# Mutational analysis of a minibinder against an ArsR/SmtB family transcription factor

The target was an ArsR/SmtB family transcription factor from Actinomycetaceae.

Target sequence: MTSPDVHREVAEFFKALGNESRLRLVQALIDSDRTVSELVEITGMSQPLVSQHLKVLRQIHLIASTRTGQTVTYSLDDHHVAHVVGDAFTHITDALADPRHSHDTQETS

Starting minibinder sequence: SSEEEELAYQYAQLFKNPDDVVEYIEVVLAQKNPDKKLVKAAVEGATEEQLRAGIKRFKERRGKNPDISEEGSEKIYQKLLARLKELQ

In silico complex, binder last:
């Protein structure tokens, strides 16, 4: 009966990613660790909103934080998270470029 | 207290987009252990512009917020309306 806890936790993991604002934050972390101020600048969201989304992402282990002096820097939690999120963005980008999903079909593909 | 009033004022100044206030409240309330002091501060510190933007967002996105139930969304909406009445 150990499977229900893992499935529930994985479901919560994907539920956290099912928010457009949180996806913008995670996307910004794929290539670089960032502070809250950098994330505010990149995403255009207000700082209190960014901070609360980051708290949600930390609680489900999508991101980690590291304190150096007065600065807190955020990163994706590990390479597994980076691959899952990166693959999702790549998949959707490819799907949107697929001529079968567009009314303007290209003859060269 | 005067500390709570100052926090509410600071919250209003930190929200660059008026409808971020409602999304903030939604995210806070969706957490497993919601910090309702943050919700109170956000509602009390919200400007009329922020309250009106939040009410508009609620009407446009009714039933489309994955973070919070319809019941939770309705409660947020009523808090925004009540606060807007207090300012008028």
């Amino acid at each position: 009966m150990t499977s229900p806890d893992v499935h529930r936790e994985v479901a919560e993991f994907f539920k956290a990613l099912g928010n457009e604002s949180r996806l913008r934050l995670v996307q910004a972390l794929i290539d670089s660790d960032r502070t809250v101020s950098e994330l505010v600048e990149i995403t255009g969201m207000s700082q209190p909103l960014v901070s609360q989304h980051l708290k949600v992402l930390r609680q489900i282990h999508l991101i980690a934080s590291t304190r150096t002096g007065q600065t807190v820097t955020y990163s994706l939690d590990d390479h597994h998270v980076a691959h899952v999120v990166g693959d999702a963005f790549t998949h959707i980008t490819d799907a949107l470029a697929d001529p079968r999903h567009s009314h303007d079909t290209q003859e060269t593909s | 207290s005067s500390e709570e009033e100052e926090l509410a004022y600071q919250y209003a100044q930190l929200f660059k987009n008026p409808d971020d206030v409602v999304e903030y409240i939604e995210v806070v309330l969706a957490q497993k252990n919601p910090d309702k002091k943050l919700v109170k501060a956000a509602v009390e510190g919200a400007t009329e512009e922020q309250l009106r933007a939040g009410i508009k967002r609620f009407k446009e996105r009714r039933g489309k917020n994955p973070d919070i139930s319809e019941e939770g969304s309705e409660k947020i909406y009523q808090k925004l309306l009540a606060r807007l009445k207090e300012l008028q």

All complexes of target and binder were modeled, and the binding outcomes drawn from them are predictions rather than measurements.

## 1. Position 27

Mutating valine 27 to alanine, in the binder's second helix, was predicted to be deleterious. Alanine still lay against the target's Gln52 and His53, but presumably filled the space less well than branched valine. Elsewhere, new contacts formed with target Lys55 and Gln59, while hydrogen bonds to Ser46 and Asn19 were lost. The starting design remained the incumbent, the best design so far.

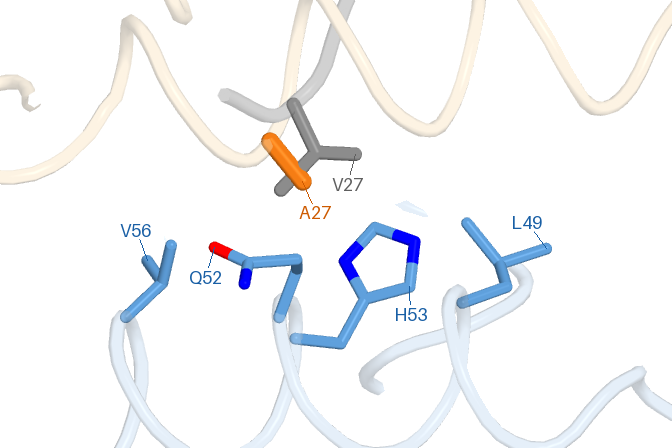
Valine 27 to alanine, with the old side chain in gray, the new one in orange, and target Leu49, Gln52, His53 and Val56 in blue. These views use one predicted model apiece and draw its polar contacts as dashes; only those that persist from model to model count as bonds in the text.

## 2. Position 20

Changing aspartate 20 to glutamate, also in helix 2, was predicted to be beneficial. Both acids hydrogen-bonded to the backbone and side chain of target Ser46 and rested against Leu49. With glutamate, the backbone of binder Leu14 also bonded to Ser46, and binder Gln31 to the backbone of target Gln52. The extra methylene may have let the carboxylate reach the serine with a more comfortable spacing between the proteins. This design became the incumbent.

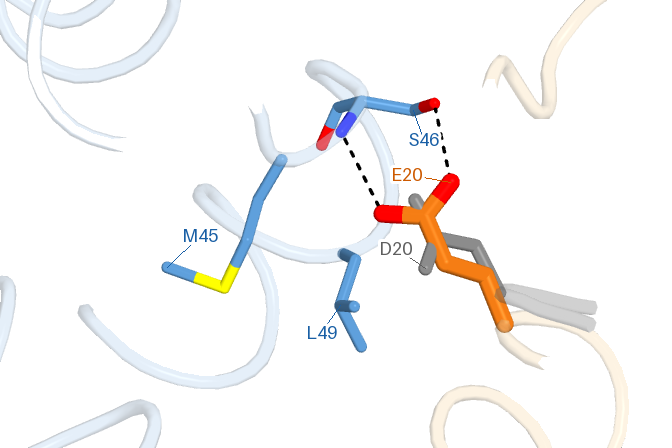
Aspartate 20 to glutamate beside target Met45, Ser46 and Leu49.

## 3. Position 23

The predicted effect of glutamate 23 to arginine, in helix 2, was strongly negative. The glutamate had hydrogen-bonded to target Ser21 and His53 and touched Leu49, whereas the mutant could not be placed reliably on the target. A longer, positively charged hydrogen-bond donor was probably unsuited to a site that had held an acceptor.

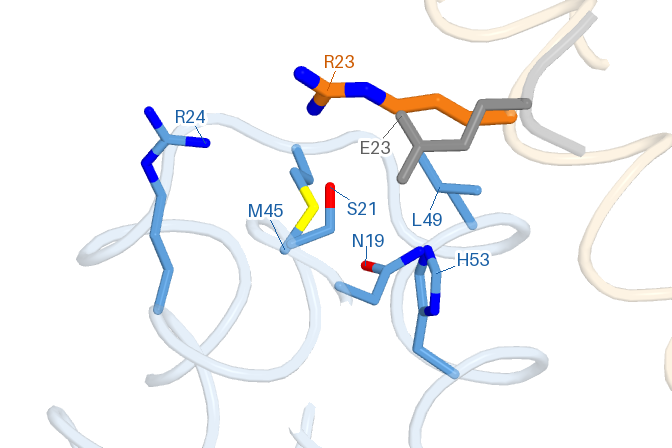
Glutamate 23 to arginine, laid onto the incumbent's pose, near target Ser21, Arg24, Leu49 and His53.

## 4. Positions 16, 27 and 67

A design combining lysine 16 to glutamate, valine 27 to asparagine and aspartate 67 to asparagine was expected to be a much weaker binder. In the incumbent, Lys16 had contacted target Ser46, Val27 had covered Gln52 and His53, and the loop residue Asp67 had engaged Asn19 and Arg22. No dependable complex emerged, so the damage could not be assigned to any one mutation.

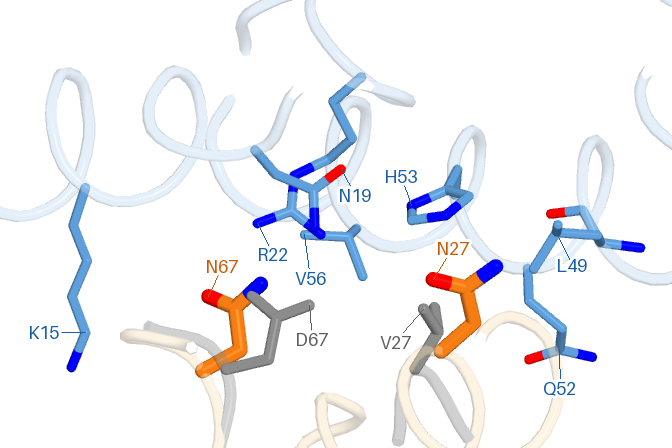
Valine 27 to asparagine and aspartate 67 to asparagine, superimposed on the incumbent's pose, with target Asn19, Arg22, Gln52 and His53.

## 5. Position 17

Mutation of asparagine 17 to threonine, in the loop after helix 1, was predicted to be neutral and was not retained. Asparagine had only grazed target Gly44 and Ser46, and threonine made no lasting contact. The backbones of binder Leu14 and Lys16 lost their hydrogen bonds to Ser46, which suggested that these bonds were dispensable.

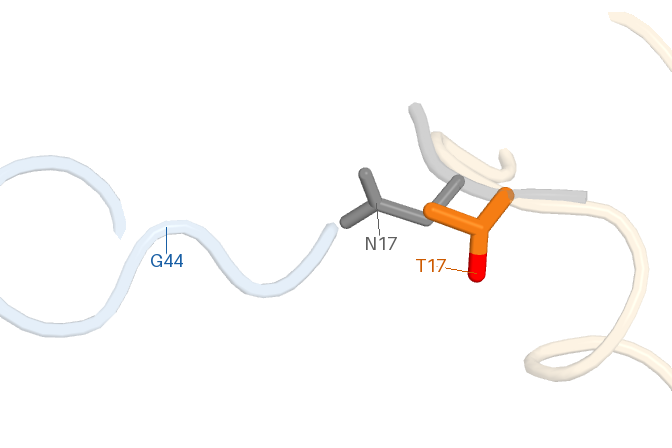
Asparagine 17 to threonine near target Gly44.

## 6. Positions 16, 28 and 38

Together, lysine 16 to alanine, valine 28 to glycine and leucine 38 to phenylalanine were predicted to be highly damaging. Position 16 let go of target Ser46, position 28 largely withdrew from Gln52, and position 38, in helix 3, lost its faint contact with the same glutamine. The binder shifted, separating its Asp67 from target Asn19 and Arg22. Glycine may have loosened helix 2, although its effect was not isolated.

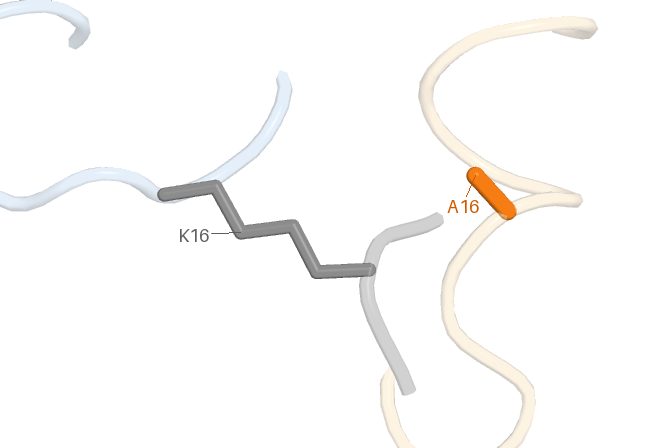
Lysine 16 to alanine, with the old binder laid onto the new pose and no target residue close enough to draw.

## 7. Position 20

The design carrying glutamate 20 to threonine was expected to be a weaker binder than the incumbent. Threonine made none of glutamate's hydrogen bonds to target Ser46 and only brushed Leu49, and binder Leu14 and Lys16 also lost their bonds to the serine. A short, neutral side chain apparently could not stand in for the carboxylate.

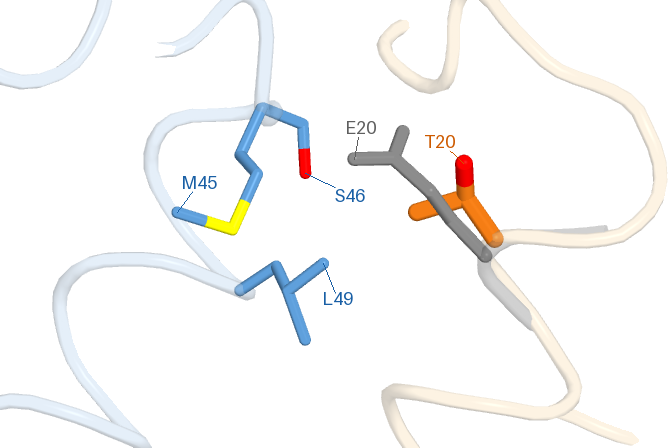
Glutamate 20 to threonine with target Met45, Ser46 and Leu49.

## 8. Position 66

The loop mutation proline 66 to phenylalanine was predicted to be tolerated, without improving on the incumbent. Proline had skimmed target Lys15 and Gly18, and the aromatic ring settled against Gly18. Added bulk at this edge of the interface seemed to offer little, and proline was kept.

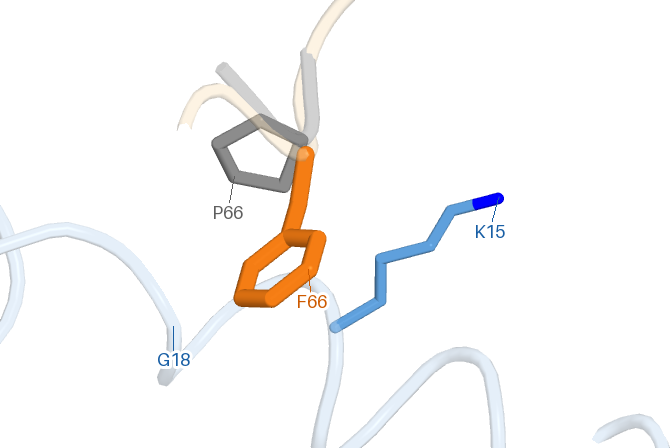
Proline 66 to phenylalanine beside target Lys15 and Gly18.

## 9. Positions 20, 27 and 67

Combining glutamate 20 to tryptophan, valine 27 to threonine and aspartate 67 to tyrosine had a strongly negative predicted effect. The binder's placement became too uncertain to assign contacts. Large aromatics had replaced the acids facing target Ser46 and Arg22, and a hydroxyl had entered the contact with Gln52 and His53. Any of these changes could have contributed.

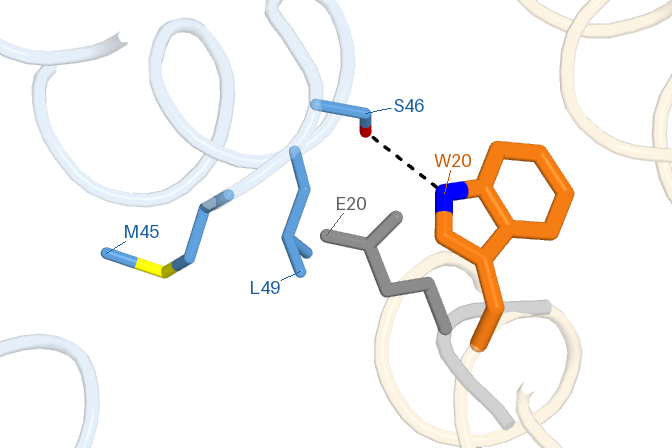
Glutamate 20 to tryptophan near target Met45, Ser46 and Leu49.

## 10. Position 32

For lysine 32 to glutamate, in the loop after helix 2, the predicted effect was neutral, and the incumbent stood. Either side chain made only glancing contact with target Gln59, which probably explained why reversing the charge mattered so little.

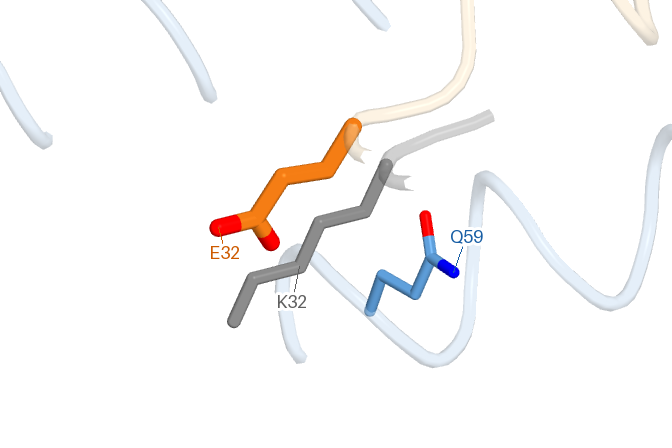
Lysine 32 to glutamate beside target Gln59.

## 11. Positions 15, 20 and 67

The mutations phenylalanine 15 to methionine, glutamate 20 to methionine and aspartate 67 to asparagine were jointly predicted to be severely deleterious. No convincing binding arrangement was found. The design lacked the ring that had lain on target Pro48 and the carboxylates that had held Ser46 and Arg22, but their separate costs were unresolved.

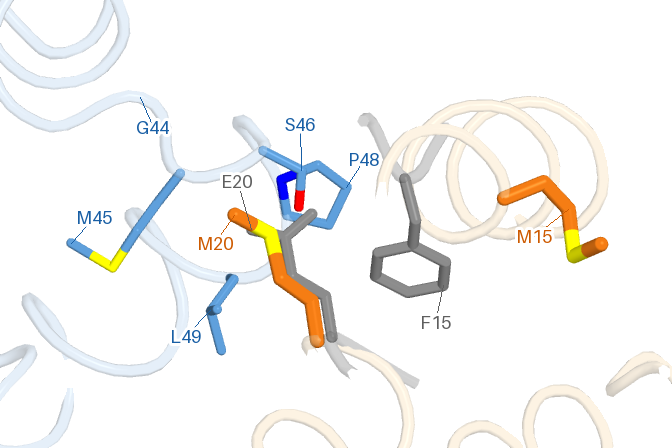
Glutamate 20 to methionine and phenylalanine 15 to methionine, with target Met45, Ser46, Pro48 and Leu49.

## 12. Position 20

On its own, glutamate 20 to asparagine was predicted to be highly damaging. Asparagine retained contact with target Leu49 but formed no hydrogen bond to Ser46, from which binder Lys16 also detached. Because the similarly sized aspartate had bonded to that serine, the result pointed to a need for the charged carboxylate more than for length alone.

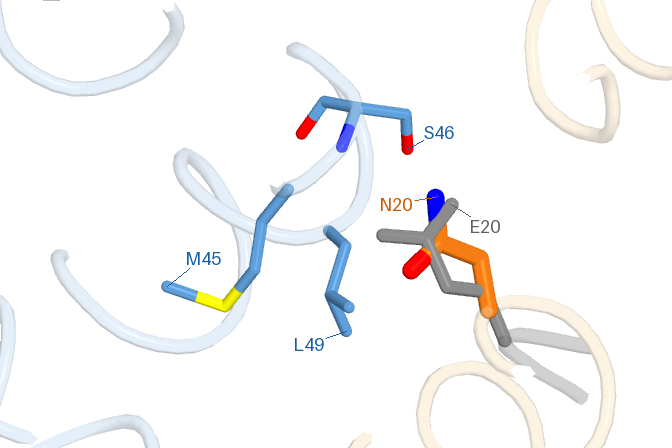
Glutamate 20 to asparagine alongside target Met45, Ser46 and Leu49.

## 13. Positions 14, 16 and 67

A much weaker binder was expected from leucine 14 to serine, lysine 16 to glutamate and aspartate 67 to tyrosine. Ser14 still touched target Pro48, but neither it nor Glu16 kept the backbone bond to Ser46, and binder Glu20 lost its bond to that serine's side chain. Tyr67 preserved the hydrogen bond to target Asn19 but, being uncharged, gave up the salt bridge with Arg22. Losses at both sites may have added up.

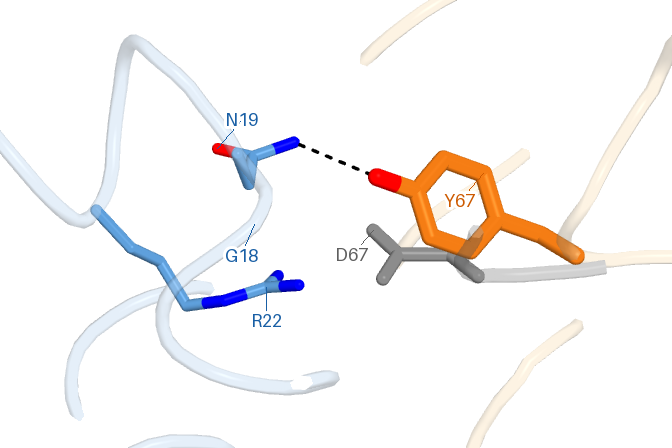
Aspartate 67 to tyrosine with target Gly18, Asn19 and Arg22.

## 14. Positions 20, 24 and 32

Introducing glutamate 20 to arginine, tyrosine 24 to proline and lysine 32 to arginine was predicted to be severely deleterious. The binder had no well-defined position on the target. Plausibly, Arg20 could not accept hydrogen bonds from target Ser46, while proline distorted helix 2 and removed the ring covering target Pro48, Leu49 and Gln52. Neither explanation was tested separately in this design.

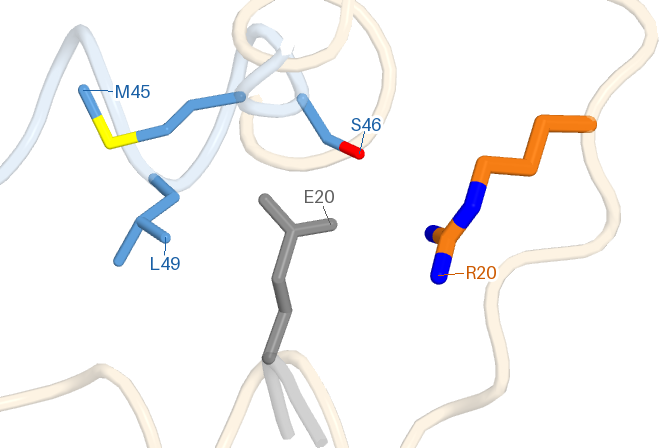
Glutamate 20 to arginine, overlaid on the incumbent's pose, with target Met45, Ser46 and Leu49.

## 15. Positions 20, 28 and 67

The predicted effect of glutamate 20 to aspartate, valine 28 to alanine and aspartate 67 to glutamate was strongly negative. Both exchanged acids kept their polar partners on the target, Ser46 for Asp20 and Asn19 and Arg22 for Glu67, whereas Ala28 scarcely reached Gln52. Undoing the gain of design 2 and thinning the packing at position 28 were plausible causes, though the combination left this open.

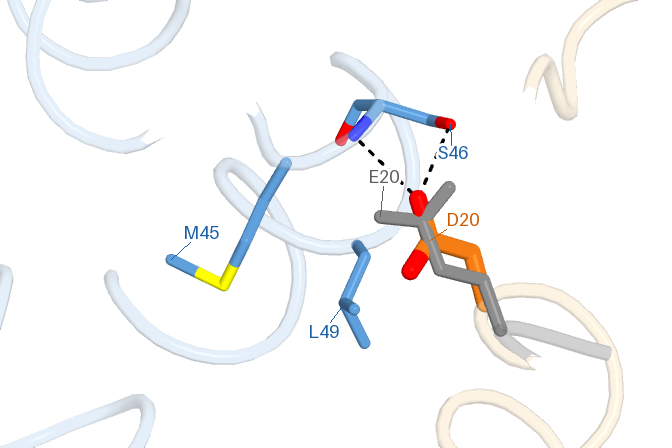
Glutamate 20 to aspartate near target Met45, Ser46 and Leu49.

## 16. Positions 15, 54 and 67

Together, phenylalanine 15 to tryptophan, glycine 54 to alanine and aspartate 67 to glutamate were predicted to be advantageous, and all three passed into the new incumbent. Glu67 maintained the hydrogen bond to target Asn19 and the salt bridge with Arg22. Neither Trp15 nor Ala54 touched the target consistently. In helix 1, Gln10 took over from positions 14 and 15 against target Pro48, and the backbone bonds to Ser46 disappeared, while binder Glu20 gained contact with target Met45.

These contacts did not clearly explain the improvement. Alanine may have stabilized helix 4 relative to glycine, but no single mutation could be credited.

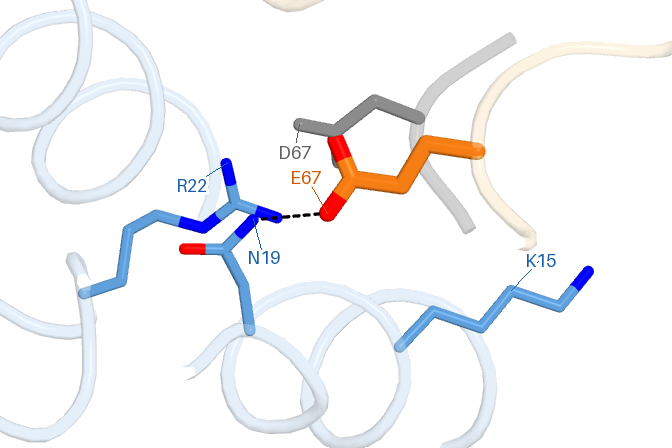
Aspartate 67 to glutamate with target Lys15, Asn19 and Arg22.

## 17. Position 27

Repeated in the new incumbent, valine 27 to alanine was predicted to be highly damaging. Alanine touched target Gln52 but no longer His53, and binder Glu20 lost its contact with target Met45. As in design 1, valine's branched side chain appeared to supply packing that a lone methyl group could not.

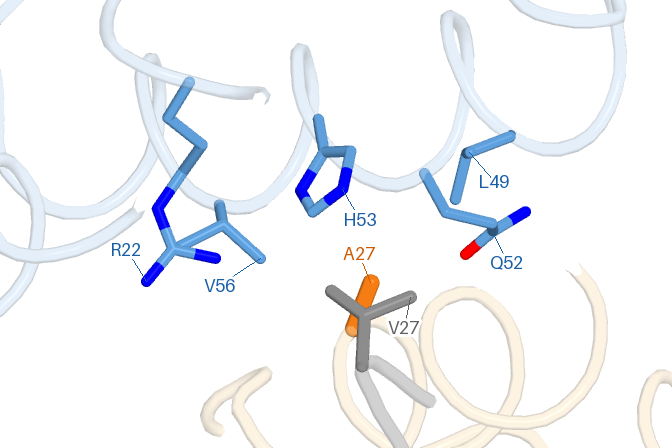
Valine 27 to alanine among target Arg22, Leu49, Gln52, His53 and Val56.

## 18. Position 24

With tyrosine 24 to glutamate, the design was expected to be a far weaker binder. The tyrosine had spanned target Pro48, Leu49 and Gln52, all of which glutamate hardly reached. Binder Leu14 and Trp15 replaced Gln10 against Pro48, and binder Glu67 lost its hydrogen bond to target Asn19. A flexible, charged side chain was probably a poor substitute for a broad ring on this largely nonpolar patch.

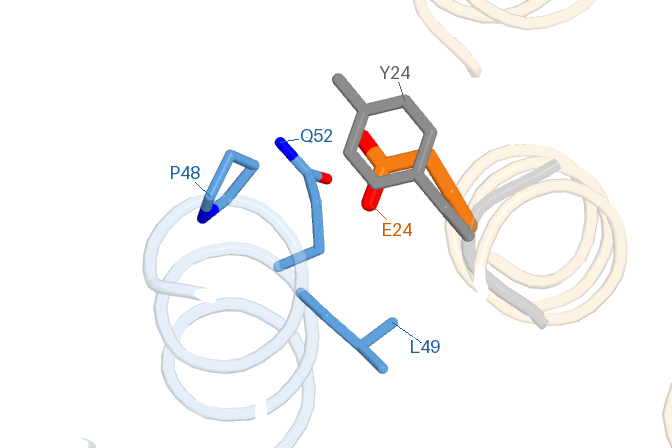
Tyrosine 24 to glutamate facing target Pro48, Leu49 and Gln52.

## The final design and the target's preferences

Design 16 was the best overall and was predicted to be a far stronger binder than the starting design, with a confidently modeled interface. It carried aspartate 20 to glutamate, phenylalanine 15 to tryptophan, glycine 54 to alanine and aspartate 67 to glutamate.

Final sequence: SSEEEELAYQYAQLWKNPDEVVEYIEVVLAQKNPDKKLVKAAVEGATEEQLRAAIKRFKERRGKNPEISEEGSEKIYQKLLARLKELQ

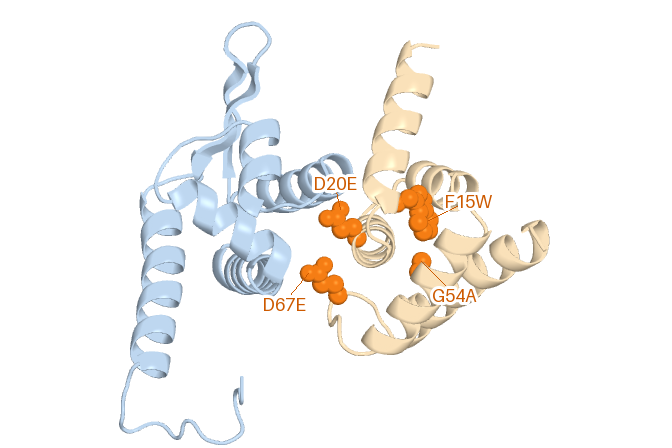
The final complex, with the target in pale blue, the binder in pale orange and side chains that differ from the start as orange spheres.

The predictions favored an interface carried by the binder's second helix, with acids for hydrogen bonding beside a packing surface. Position 20 called for a carboxylate, preferably glutamate, directed at target Ser46, and Glu23 suited target Ser21 and His53. Packing came from the aromatic Tyr24 over target Pro48, Leu49 and Gln52, and from the branched, nonpolar Val27 against Gln52 and His53. Binder Gln10, Val28 and Gln31 extended this surface. Outside it, an acid at position 67 paired with target Asn19 and Arg22, although this position and Val28 were only ever changed in combination with others.

The predictions argued against neutral replacements at position 20, arginine at 23, exchanging the ring at 24 for an acid, and shrinking the side chain at 27. The peripheral loop positions 17, 32 and 66 accepted the mutations tried, but offered no predicted gain.